The target, a PadR family transcriptional regulator: MAKSTTLLQGTLDLLILHSLGRGPLHGYAIAQTIHLLSDEVLTVEEGSLYPALYRLELDGALSSSWGLSENNRKAKYYEITRRGRKLIADQHQAWDRLSAAVDRVLARQPQ

The starting antibody Fv: VH: QVQLVQSGAEVKKPGASVKVSCKASGYTFTNYYISWVRQAPGQGLEWMGVINSYGYTHYAQKLQGRVTMTTDTSTSTAYMELRSLRSDDTAVYYCARVDNYFLAVWGQGTTVTVSS VL: DIQMTQSPSSLSASVGDRVTITCRASEDIYNMLSWYQQKPGKAPKLLIYAADKLQTGVPSRFSGSGSGTDFTLTISSLQPEDFATYYCQQLFLPSTFGQGTKLEIK

The two are predicted to dock like this:
Amino acid sequence: MAKSTTLLQGTLDLLILHSLGRGPLHGYAIAQTIHLLSDEVLTVEEGSLYPALYRLELDGALSSSWGLSENNRKAKYYEITRRGRKLIADQHQAWDRLSAAVDRVLARQPQ
Amino acid sequence: QVQLVQSGAEVKKPGASVKVSCKASGYTFTNYYISWVRQAPGQGLEWMGVINSYGYTHYAQKLQGRVTMTTDTSTSTAYMELRSLRSDDTAVYYCARVDNYFLAVWGQGTTVTVSS
Amino acid sequence: DIQMTQSPSSLSASVGDRVTITCRASEDIYNMLSWYQQKPGKAPKLLIYAADKLQTGVPSRFSGSGSGTDFTLTISSLQPEDFATYYCQQLFLPSTFGQGTKLEIK
């Protein structure tokens, strides 16, 4: 669980940015999108989600504005920026290197 | 031993500018963000803005256009400049290190007095 | 901007009392709230982050609760060093503080 928590945090930023590829979403919708796209395997808690949104917005990867949710209540919507799209590429590349390295270890015999 | 040490008190006239420094020590400066908060005499805390390790900023709407926050990573120092000073800018100005999103470590404060 | 309203503005209490201070947000801020203590002439000190998480080195008599729009800071048994002004802060950008609650000795 500690390894998956560390990996999930780095992975969470990538997943958040990816979920916004088709337009702005409020935070709950971002979590629902990640949950749905993972075939309901990934559940993003509020305690992880909003700190990540804060960091991404401050880092310039997201911008935010107020809008009405599907429940007709005010919600803060997040939109990916040009910097955010560049960050997807960088983080996806880092994920590809990590996942390939893990696969190599698991496929090889210890000596 | 994490410390934020701010520059000394300033007295300014209306219309002038002030630049307050905040020197960090005891941690890797570029791993954390710096926020600025001010407090007018007898008043509450007022958030001014935040700057990340890449130089991106978010400012309070009230101060947009009058405030500039910068950093110098070679000296581990953050700066806040407030222009076109008014008497109601008289306050103690604090810098604070942002841990995730909350303000865990604070400087000692810098008193800025704006008087005609 | 999200407005934060603290209650009460001031409070008198005796050592040993249980004290409750509240903070209300104008919008849903989930758990994006912190509490600070400030003594005269000193910088603020972080007490609680993420609405209910105790900062390292803060005594366990301090606790936070709430989510959404309504938040509470509780001091279970007031000590002499707890007389100070308390602030909440909402942590979405741009951030805002409550107006403060001054806790005085009775």
């Amino acid at each position: 669980m500690a390894k998956s928590t560390t990996l999930l945090q780095g992975t969470l930023d990538l997943l958040i940015l990816h979920s916004l590829g088709r337009g702005p979403l409020h935070g709950y919708a971002i979590a629902q999108t990640i949950h749905l796209l993972s075939d309901e395997v990934l559940t993003v808690e509020e305690g992880s989600l909003y700190p990540a949104l804060y960091r991404l917005e401050l880092d310039g990867a997201l911008s935010s504005s107020w809008g009405l949710s599907e429940n007709n209540r005010k919600a803060k919507y997040y939109e990916i920026t040009r910097r955010g799209r560049k960050l997807i590429a960088d983080q996806h590349q880092a994920w590809d290197r990590l996942s390939a390295a893990v696969d190599r270890v698991l496929a090889r015999q210890p000596q | 031993q994490v410390q934020l040490v701010q520059s000394g008190a300033e007295v300014k006239k209306p219309g002038a500018s002030v630049k307050v420094s905040c020197k960090a020590s005891g941690y890797t400066f570029t791993n954390y963000y710096i926020s600025w908060v001010r407090q007018a005499p007898g008043q509450g805390l007022e958030w001014m803005g935040v700057i990340n390790s890449y130089g991106y900023t978010h400012y309070a709407q009230k101060l947009q256009g009058r405030v500039t926050m910068t950093t110098d990573t070679s000296t581990s120092t953050a700066y806040m400049e407030l222009r076109s000073l008014r008497s109601d800018d008289t306050a103690v100005y604090y810098c604070a290190r942002v841990d995730n999103y909350f303000l865990a470590v604070w400087g000692q404060g810098t008193t800025v007095t704006v008087s005609s | 901007d999200i407005q934060m309203t603290q209650s009460p503005s001031s409070l008198s209490a005796s050592v040993g009392d249980r004290v409750t201070i509240t903070c209300r947000a104008s919008e849903d801020i989930y758990n994006m709230l912190s509490w600070y203590q400030q003594k005269p002439g000193k910088a603020p000190k972080l007490l609680i982050y993420a609405a209910d998480k105790l900062q390292t080195g803060v005594p366990s008599r301090f606790s936070g609760s709430g989510s959404g729009t309504d938040f509470t800071l509780t001091i279970s048994s007031l000590q002499p060093e707890d007389f100070a002004t308390y602030y909440c802060q909402q942590l979405f950008l741009p951030s805002t503080f409550g107006q403060g609650t001054k806790l005085e000795i009775k």

The site combines a helical surface (Glu46, Tyr50, Pro51, Tyr54, Arg55, Glu57, Leu58, Asp59, Arg83) with strand residues (Trp66, Lys74, Lys76, Tyr78). Antibody residues are marked HC or LC, for heavy or light chain, and numbered sequentially along each; unmarked residues are the target's. All structures and effects reported here come from computation, not measurement.

## Variant 1: LC L93D

In the starting design, LC Leu93 rests against Tyr54, Glu57 and Leu58, and its backbone hydrogen-bonds to Lys76. Aspartate is strongly disfavored by the calculation. No reliable complex emerges; in this background, losing nonpolar contact and placing a charge near Glu57 may both cost.

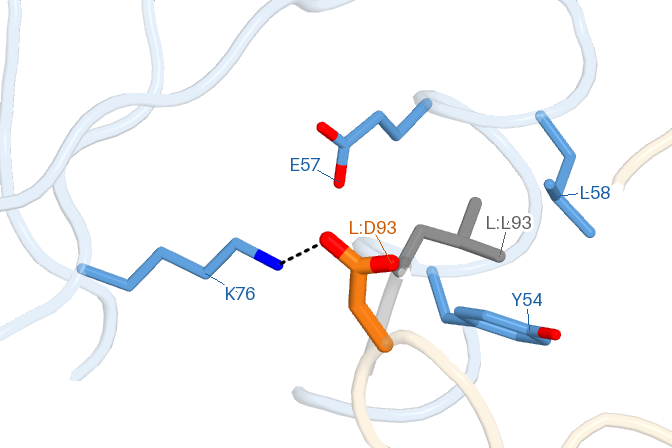
LC L93D beside Tyr54, Glu57, Leu58 and Lys76, with the old side chain gray, the new one orange and target residues blue. Each close-up shows one of several predicted models, with close polar atoms joined by dashes; the text goes by what most predictions agree on, which may be fewer bonds.

## Variant 2: HC Y101F + LC Y30A + LC M32Y

HC Tyr101 covers Pro51 and Tyr54. LC Tyr30 contacts Glu46 and hydrogen-bonds to Tyr50, which LC Met32 also touches. The variant is far less likely to bind, by the model. Its placement is uncertain, and no single mutation can be blamed.

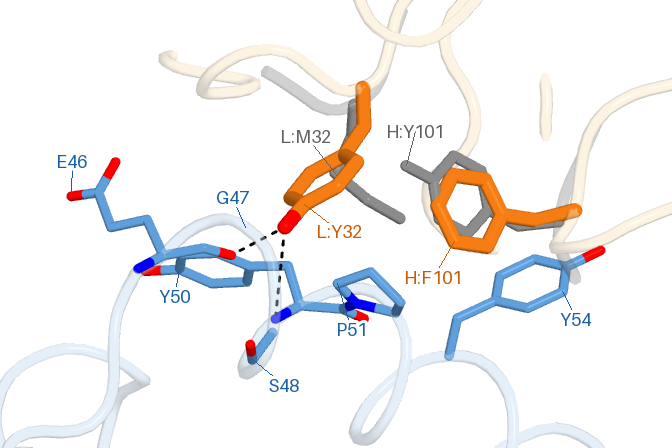
LC M32Y and HC Y101F with Glu46, Tyr50, Pro51 and Tyr54.

## Variant 3: LC L93Y

Tyrosine replaces the leucine lying against Tyr54, Glu57 and Leu58. This is computed to be highly unfavorable. The model finds no dependable arrangement, perhaps because the long phenol side chain crowds this spot.

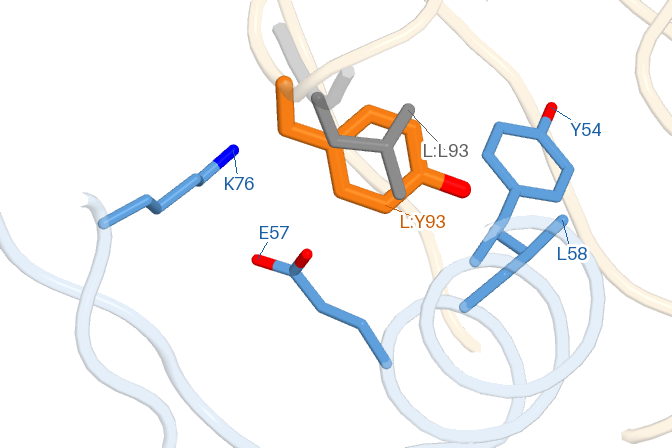
LC L93Y overlaid on the earlier pose, near Tyr54, Glu57, Leu58 and Lys76.

## Variant 4: HC N52M

HC Asn52 touches Leu58 and hydrogen-bonds to Asp59. The calculation heavily disfavors methionine and leaves the docking unresolved. A thioether cannot donate a hydrogen bond, so Asp59 probably loses a partner.

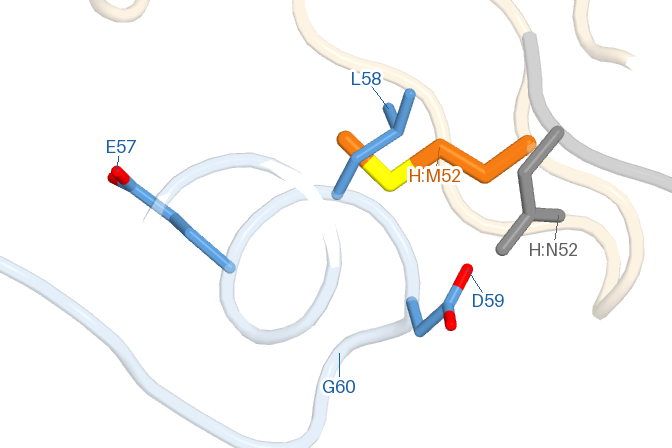
HC N52M overlaid on the earlier pose, beside Glu57, Leu58, Asp59 and Gly60.

## Variant 5: HC N52M + LC L91M

The same replacement of Asp59's asparagine partner accompanies a mutation at LC Leu91, which only grazes Tyr54. The pair is computed to be very unfavorable, with no trustworthy pose. HC N52M alone suffices for that, so we learn only that LC L91M does not rescue it.

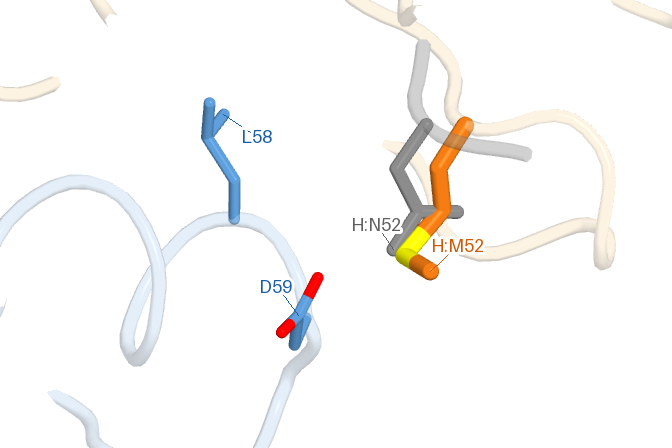
HC N52M with Leu58 and Asp59.

## Variant 6: HC N100A

HC Asn100 makes only glancing contact with Tyr54. Predicted binding is essentially unchanged. Alanine brushes Pro51 and Tyr54, suggesting that the amide contributes little.

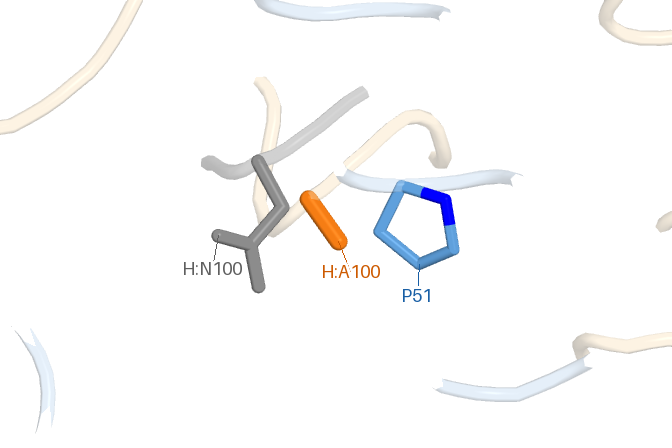
HC N100A near Pro51.

## Variant 7: LC Y30G

Glycine removes the ring that touches Glu46 and hydrogen-bonds to Tyr50. The calculation is indifferent. LC Gly30 has no lasting contact with the target, so the tyrosine seems dispensable despite looking well engaged.

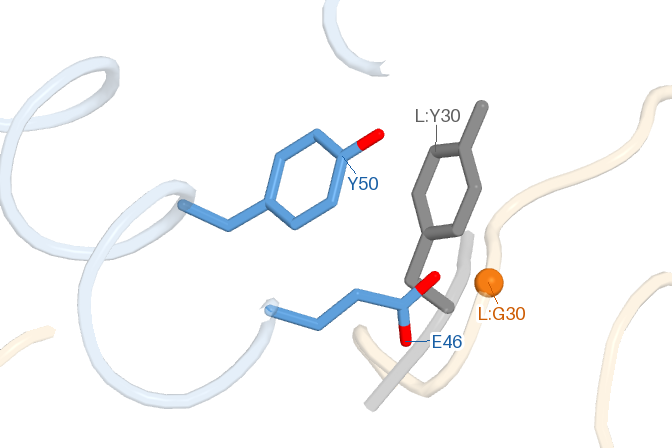
LC Y30G with Glu46 and Tyr50.

## Variant 8: LC M32L + LC L93I

LC Met32 meets Tyr50, while LC Leu93 meets Tyr54, Glu57 and Leu58. The variant is about as likely to bind as before, by the model. Both replacements keep those contacts, as expected of similar aliphatic groups, although HC Asn52 stops packing against Leu58 and LC Tyr30 against Glu46.

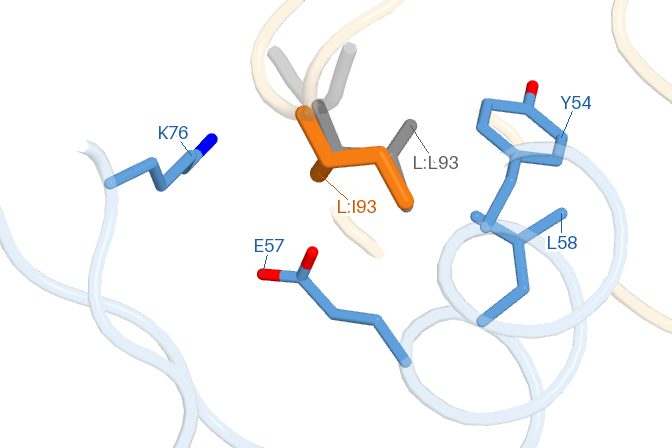
LC L93I among Tyr54, Glu57, Leu58 and Lys76.

## Variant 9: HC Y33R + LC F92W

HC Tyr33 lies against Leu58 and hydrogen-bonds to Asp59; LC Phe92 touches Tyr50 and Lys76. Together the mutations are sharply disfavored by the calculation, and no credible complex forms. Arginine may cover Leu58 poorly, or tryptophan may be too large; the two cannot be separated.

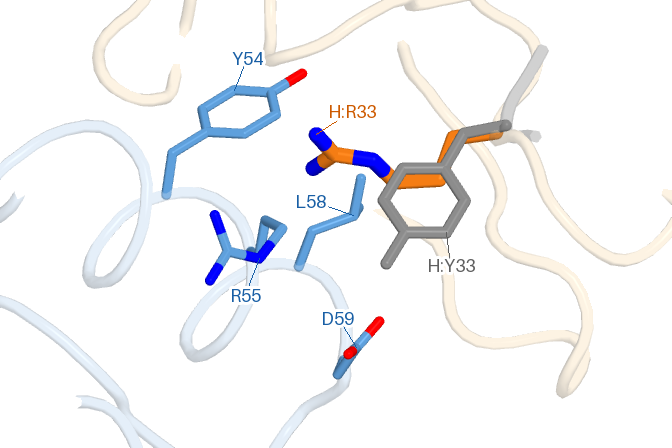
HC Y33R overlaid on the earlier pose, facing Tyr54, Arg55, Leu58 and Asp59.

## Variant 10: LC M32F

A ring replaces the methionine beside Tyr50. The mutation is computed to be unfavorable. Phenylalanine still reaches Tyr50, so contacts do not explain the loss; a rigid ring may fit less comfortably than an aliphatic chain.

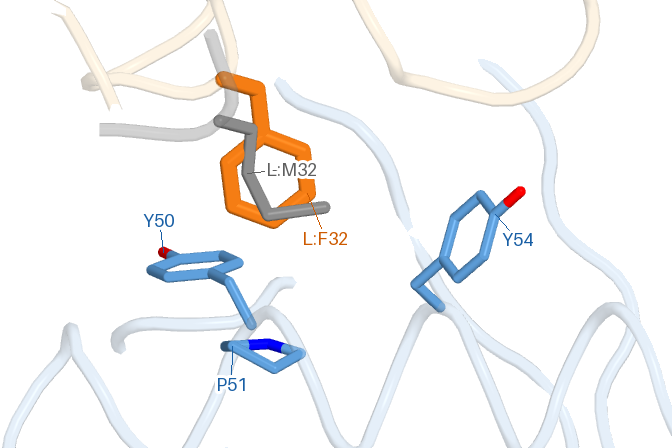
LC M32F beside Tyr50, Pro51 and Tyr54.

## Variant 11: LC E27W

LC Glu27 touches Trp66 and forms a salt bridge with Lys74. Tryptophan is favored by the calculation, and this variant becomes the running best. The indole contacts both residues, and its broad surface plausibly outweighs the lost charge pair.

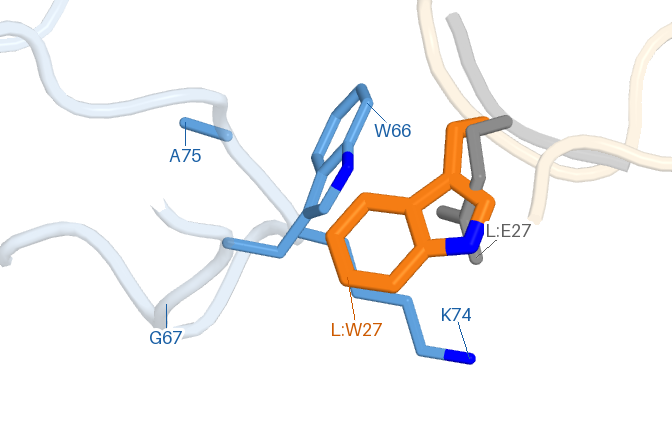
LC E27W with Trp66, Gly67, Lys74 and Ala75.

## Variant 12: LC Y30H

In the running best, LC Tyr30 contacts Tyr28, Glu46 and Tyr50. Histidine makes no appreciable computed difference and is not kept. It touches Glu46 and hydrogen-bonds to Tyr50 but leaves Tyr28, apparently an even trade at a tolerant position.

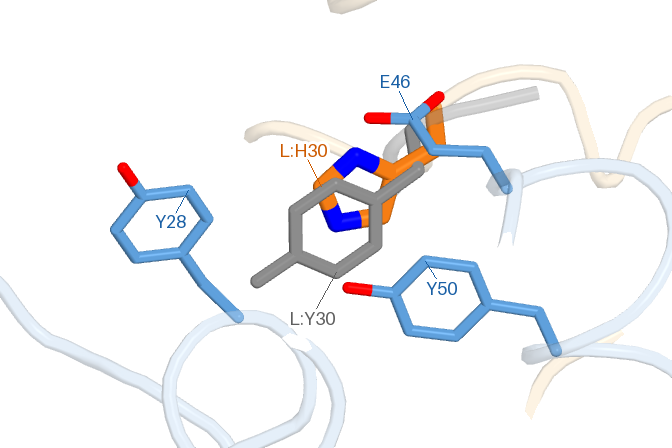
LC Y30H with Tyr28, Glu46 and Tyr50.

## Variant 13: HC Y33D + LC Y30L + LC L93G

HC Tyr33 engages Leu58 and Asp59; LC Tyr30 touches Tyr28, Glu46 and Tyr50; LC Leu93 touches Tyr54, Glu57 and Leu58. By the model, this variant is much less likely to bind, and its pose is unreliable. Repulsion between HC Asp33 and Asp59 is one candidate cause, lost packing at LC Gly93 another.

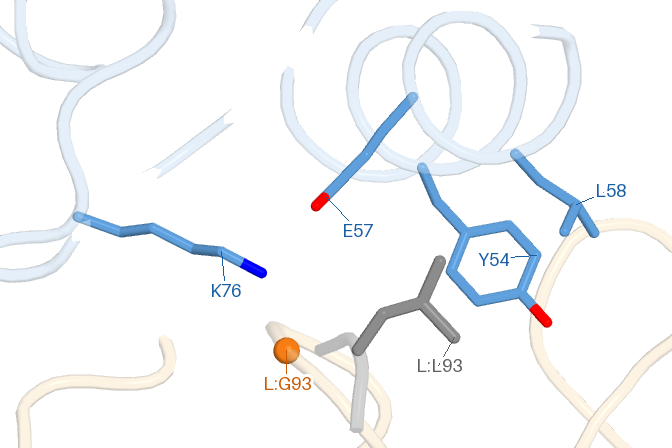
LC L93G overlaid on the earlier pose, with Tyr54, Glu57, Leu58 and Lys76.

## Variant 14: HC Y54F + HC Y101R

HC Tyr54 just reaches Arg83, while HC Tyr101 covers the target's Pro51 and Tyr54. The computed effect is severely unfavorable, leaving no convincing complex. Swapping a ring for a charge over that largely nonpolar patch is the likelier cause, though it is not tested alone.

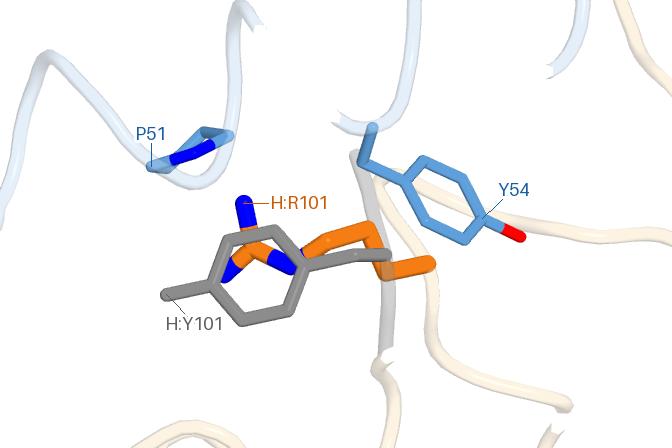
HC Y101R against the target's Pro51 and Tyr54.

## Variant 15: LC Y30H + LC N31G

LC Tyr30 contacts Tyr28, Glu46 and Tyr50, and LC Asn31 touches Glu46. The pair is computed to be favorable and joins LC Trp27 in the running best. Histidine now hydrogen-bonds to both Glu46 and Tyr50, glycine makes no stable contact, and LC Met32 gains Pro51. Since LC Y30H alone is neutral, the gain appears to need glycine, which may let the loop settle differently.

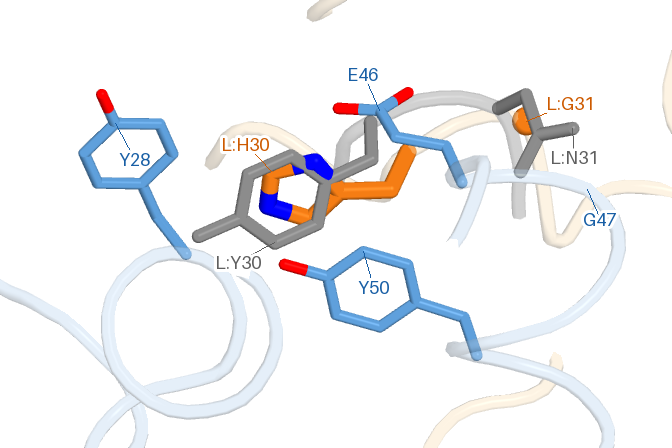
LC Y30H and LC N31G near Tyr28, Glu46, Gly47 and Tyr50.

## Variant 16: HC Y54F + HC N100R

HC Tyr54 now has no persistent target contact, and HC Asn100 skims the target's Pro51, Tyr54 and Arg55. The calculation disfavors the pair. Phenylalanine stays out of contact, arginine grazes only the target's Tyr54, and LC Asp28 comes near the like-charged Glu46. Repulsion there, or between the new arginine and Arg55, might contribute.

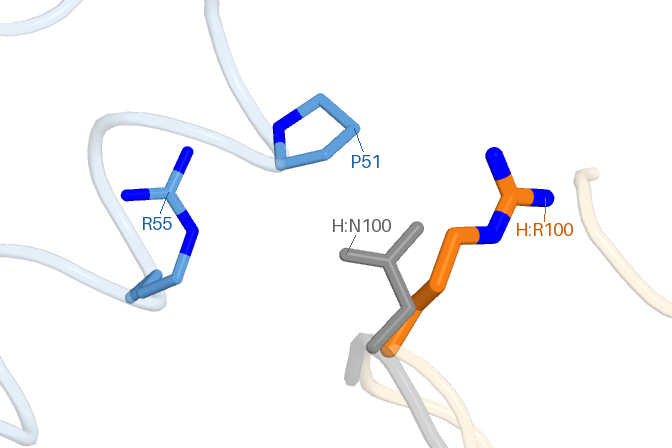
HC N100R near Pro51 and Arg55.

## Variant 17: HC T57A + LC W27N + LC L93D

HC Thr57 makes no regular target contact. LC Trp27 lies against Trp66 and Lys74, and LC Leu93 against Tyr54, Glu57 and Leu58. The variant is more likely to bind, by the model, and becomes the running best.

HC Ala57 remains out of contact, and LC Asn27 keeps only Trp66. LC Asp93 takes different partners, hydrogen-bonding to Trp66 and forming a salt bridge with Lys76. LC Phe92 gains Trp66 and a backbone bond to Lys76, while HC His58 exchanges contact with Glu57 for a bond to the Leu58 backbone. The bond from LC His30 to Tyr50 disappears, as does contact between LC Met32 and Pro51.

No mutation can take sole credit. Given Variant 1, aspartate seems to need surroundings that let it reach the strand.

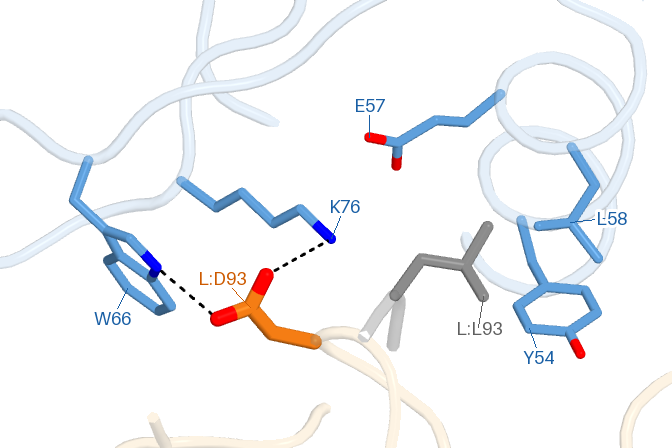
LC L93D with Tyr54, Glu57, Leu58, Trp66 and Lys76.

## Variant 18: HC Y101F + LC D93F

HC Tyr101 covers Pro51 and Tyr54, while LC Asp93 bonds to Trp66 and Lys76. The combination is computed to be unfavorable. HC Phe101 keeps both contacts, but LC Phe93 returns to Tyr54, Glu57 and Leu58, and LC Phe92 loses Trp66 and its backbone bond to Lys76. Added packing by HC Tyr56, HC His58 and HC Val98 apparently cannot replace the strand interactions, though the missing hydroxyl could matter too.

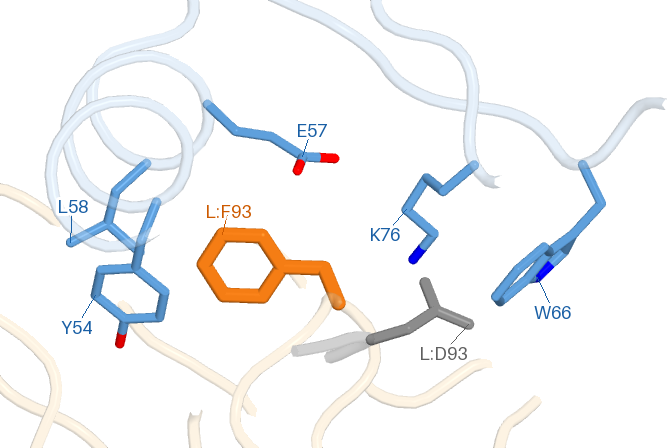
LC D93F with Tyr54, Glu57, Leu58, Trp66 and Lys76.

## What the predictions favor

The best design overall is Variant 17: VH: QVQLVQSGAEVKKPGASVKVSCKASGYTFTNYYISWVRQAPGQGLEWMGVINSYGYAHYAQKLQGRVTMTTDTSTSTAYMELRSLRSDDTAVYYCARVDNYFLAVWGQGTTVTVSS VL: DIQMTQSPSSLSASVGDRVTITCRASNDIHGMLSWYQQKPGKAPKLLIYAADKLQTGVPSRFSGSGSGTDFTLTISSLQPEDFATYYCQQLFDPSTFGQGTKLEIK

It differs from the start by HC T57A + LC E27N + LC Y30H + LC N31G + LC L93D. The model places it confidently and rates it far more likely to bind.

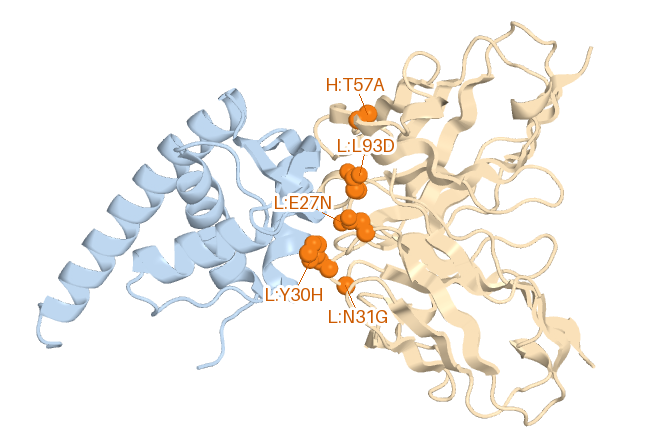
The whole final complex, with the target pale blue, the binder pale orange and side chains differing from the start as orange spheres.

On the helical surface, the predictions favor hydrogen-bond donors for Asp59 (HC Tyr33 and HC Asn52), with HC Tyr33, HC Val50 and HC His58 around Leu58. They favor keeping an aromatic ring at HC 101 over Pro51 and Tyr54, and an aliphatic side chain at LC 32 against Tyr50. Near Glu46, LC 30 is tolerant, and histidine helps when paired with LC Gly31.

On the strands, they favor contact with Trp66, supplied by LC Ile2, LC Asn27 and LC Phe92, over preserving the salt bridge to Lys74. LC Asp93 suits Trp66 and Lys76, but only alongside the other mutations; in the starting background, leucine or isoleucine fits that position.

The calculations argue against methionine at HC 52 and rings at LC 32 or LC 93. Charged residues at HC 33, HC 100 or HC 101 also look risky, although that evidence comes only from combined mutations.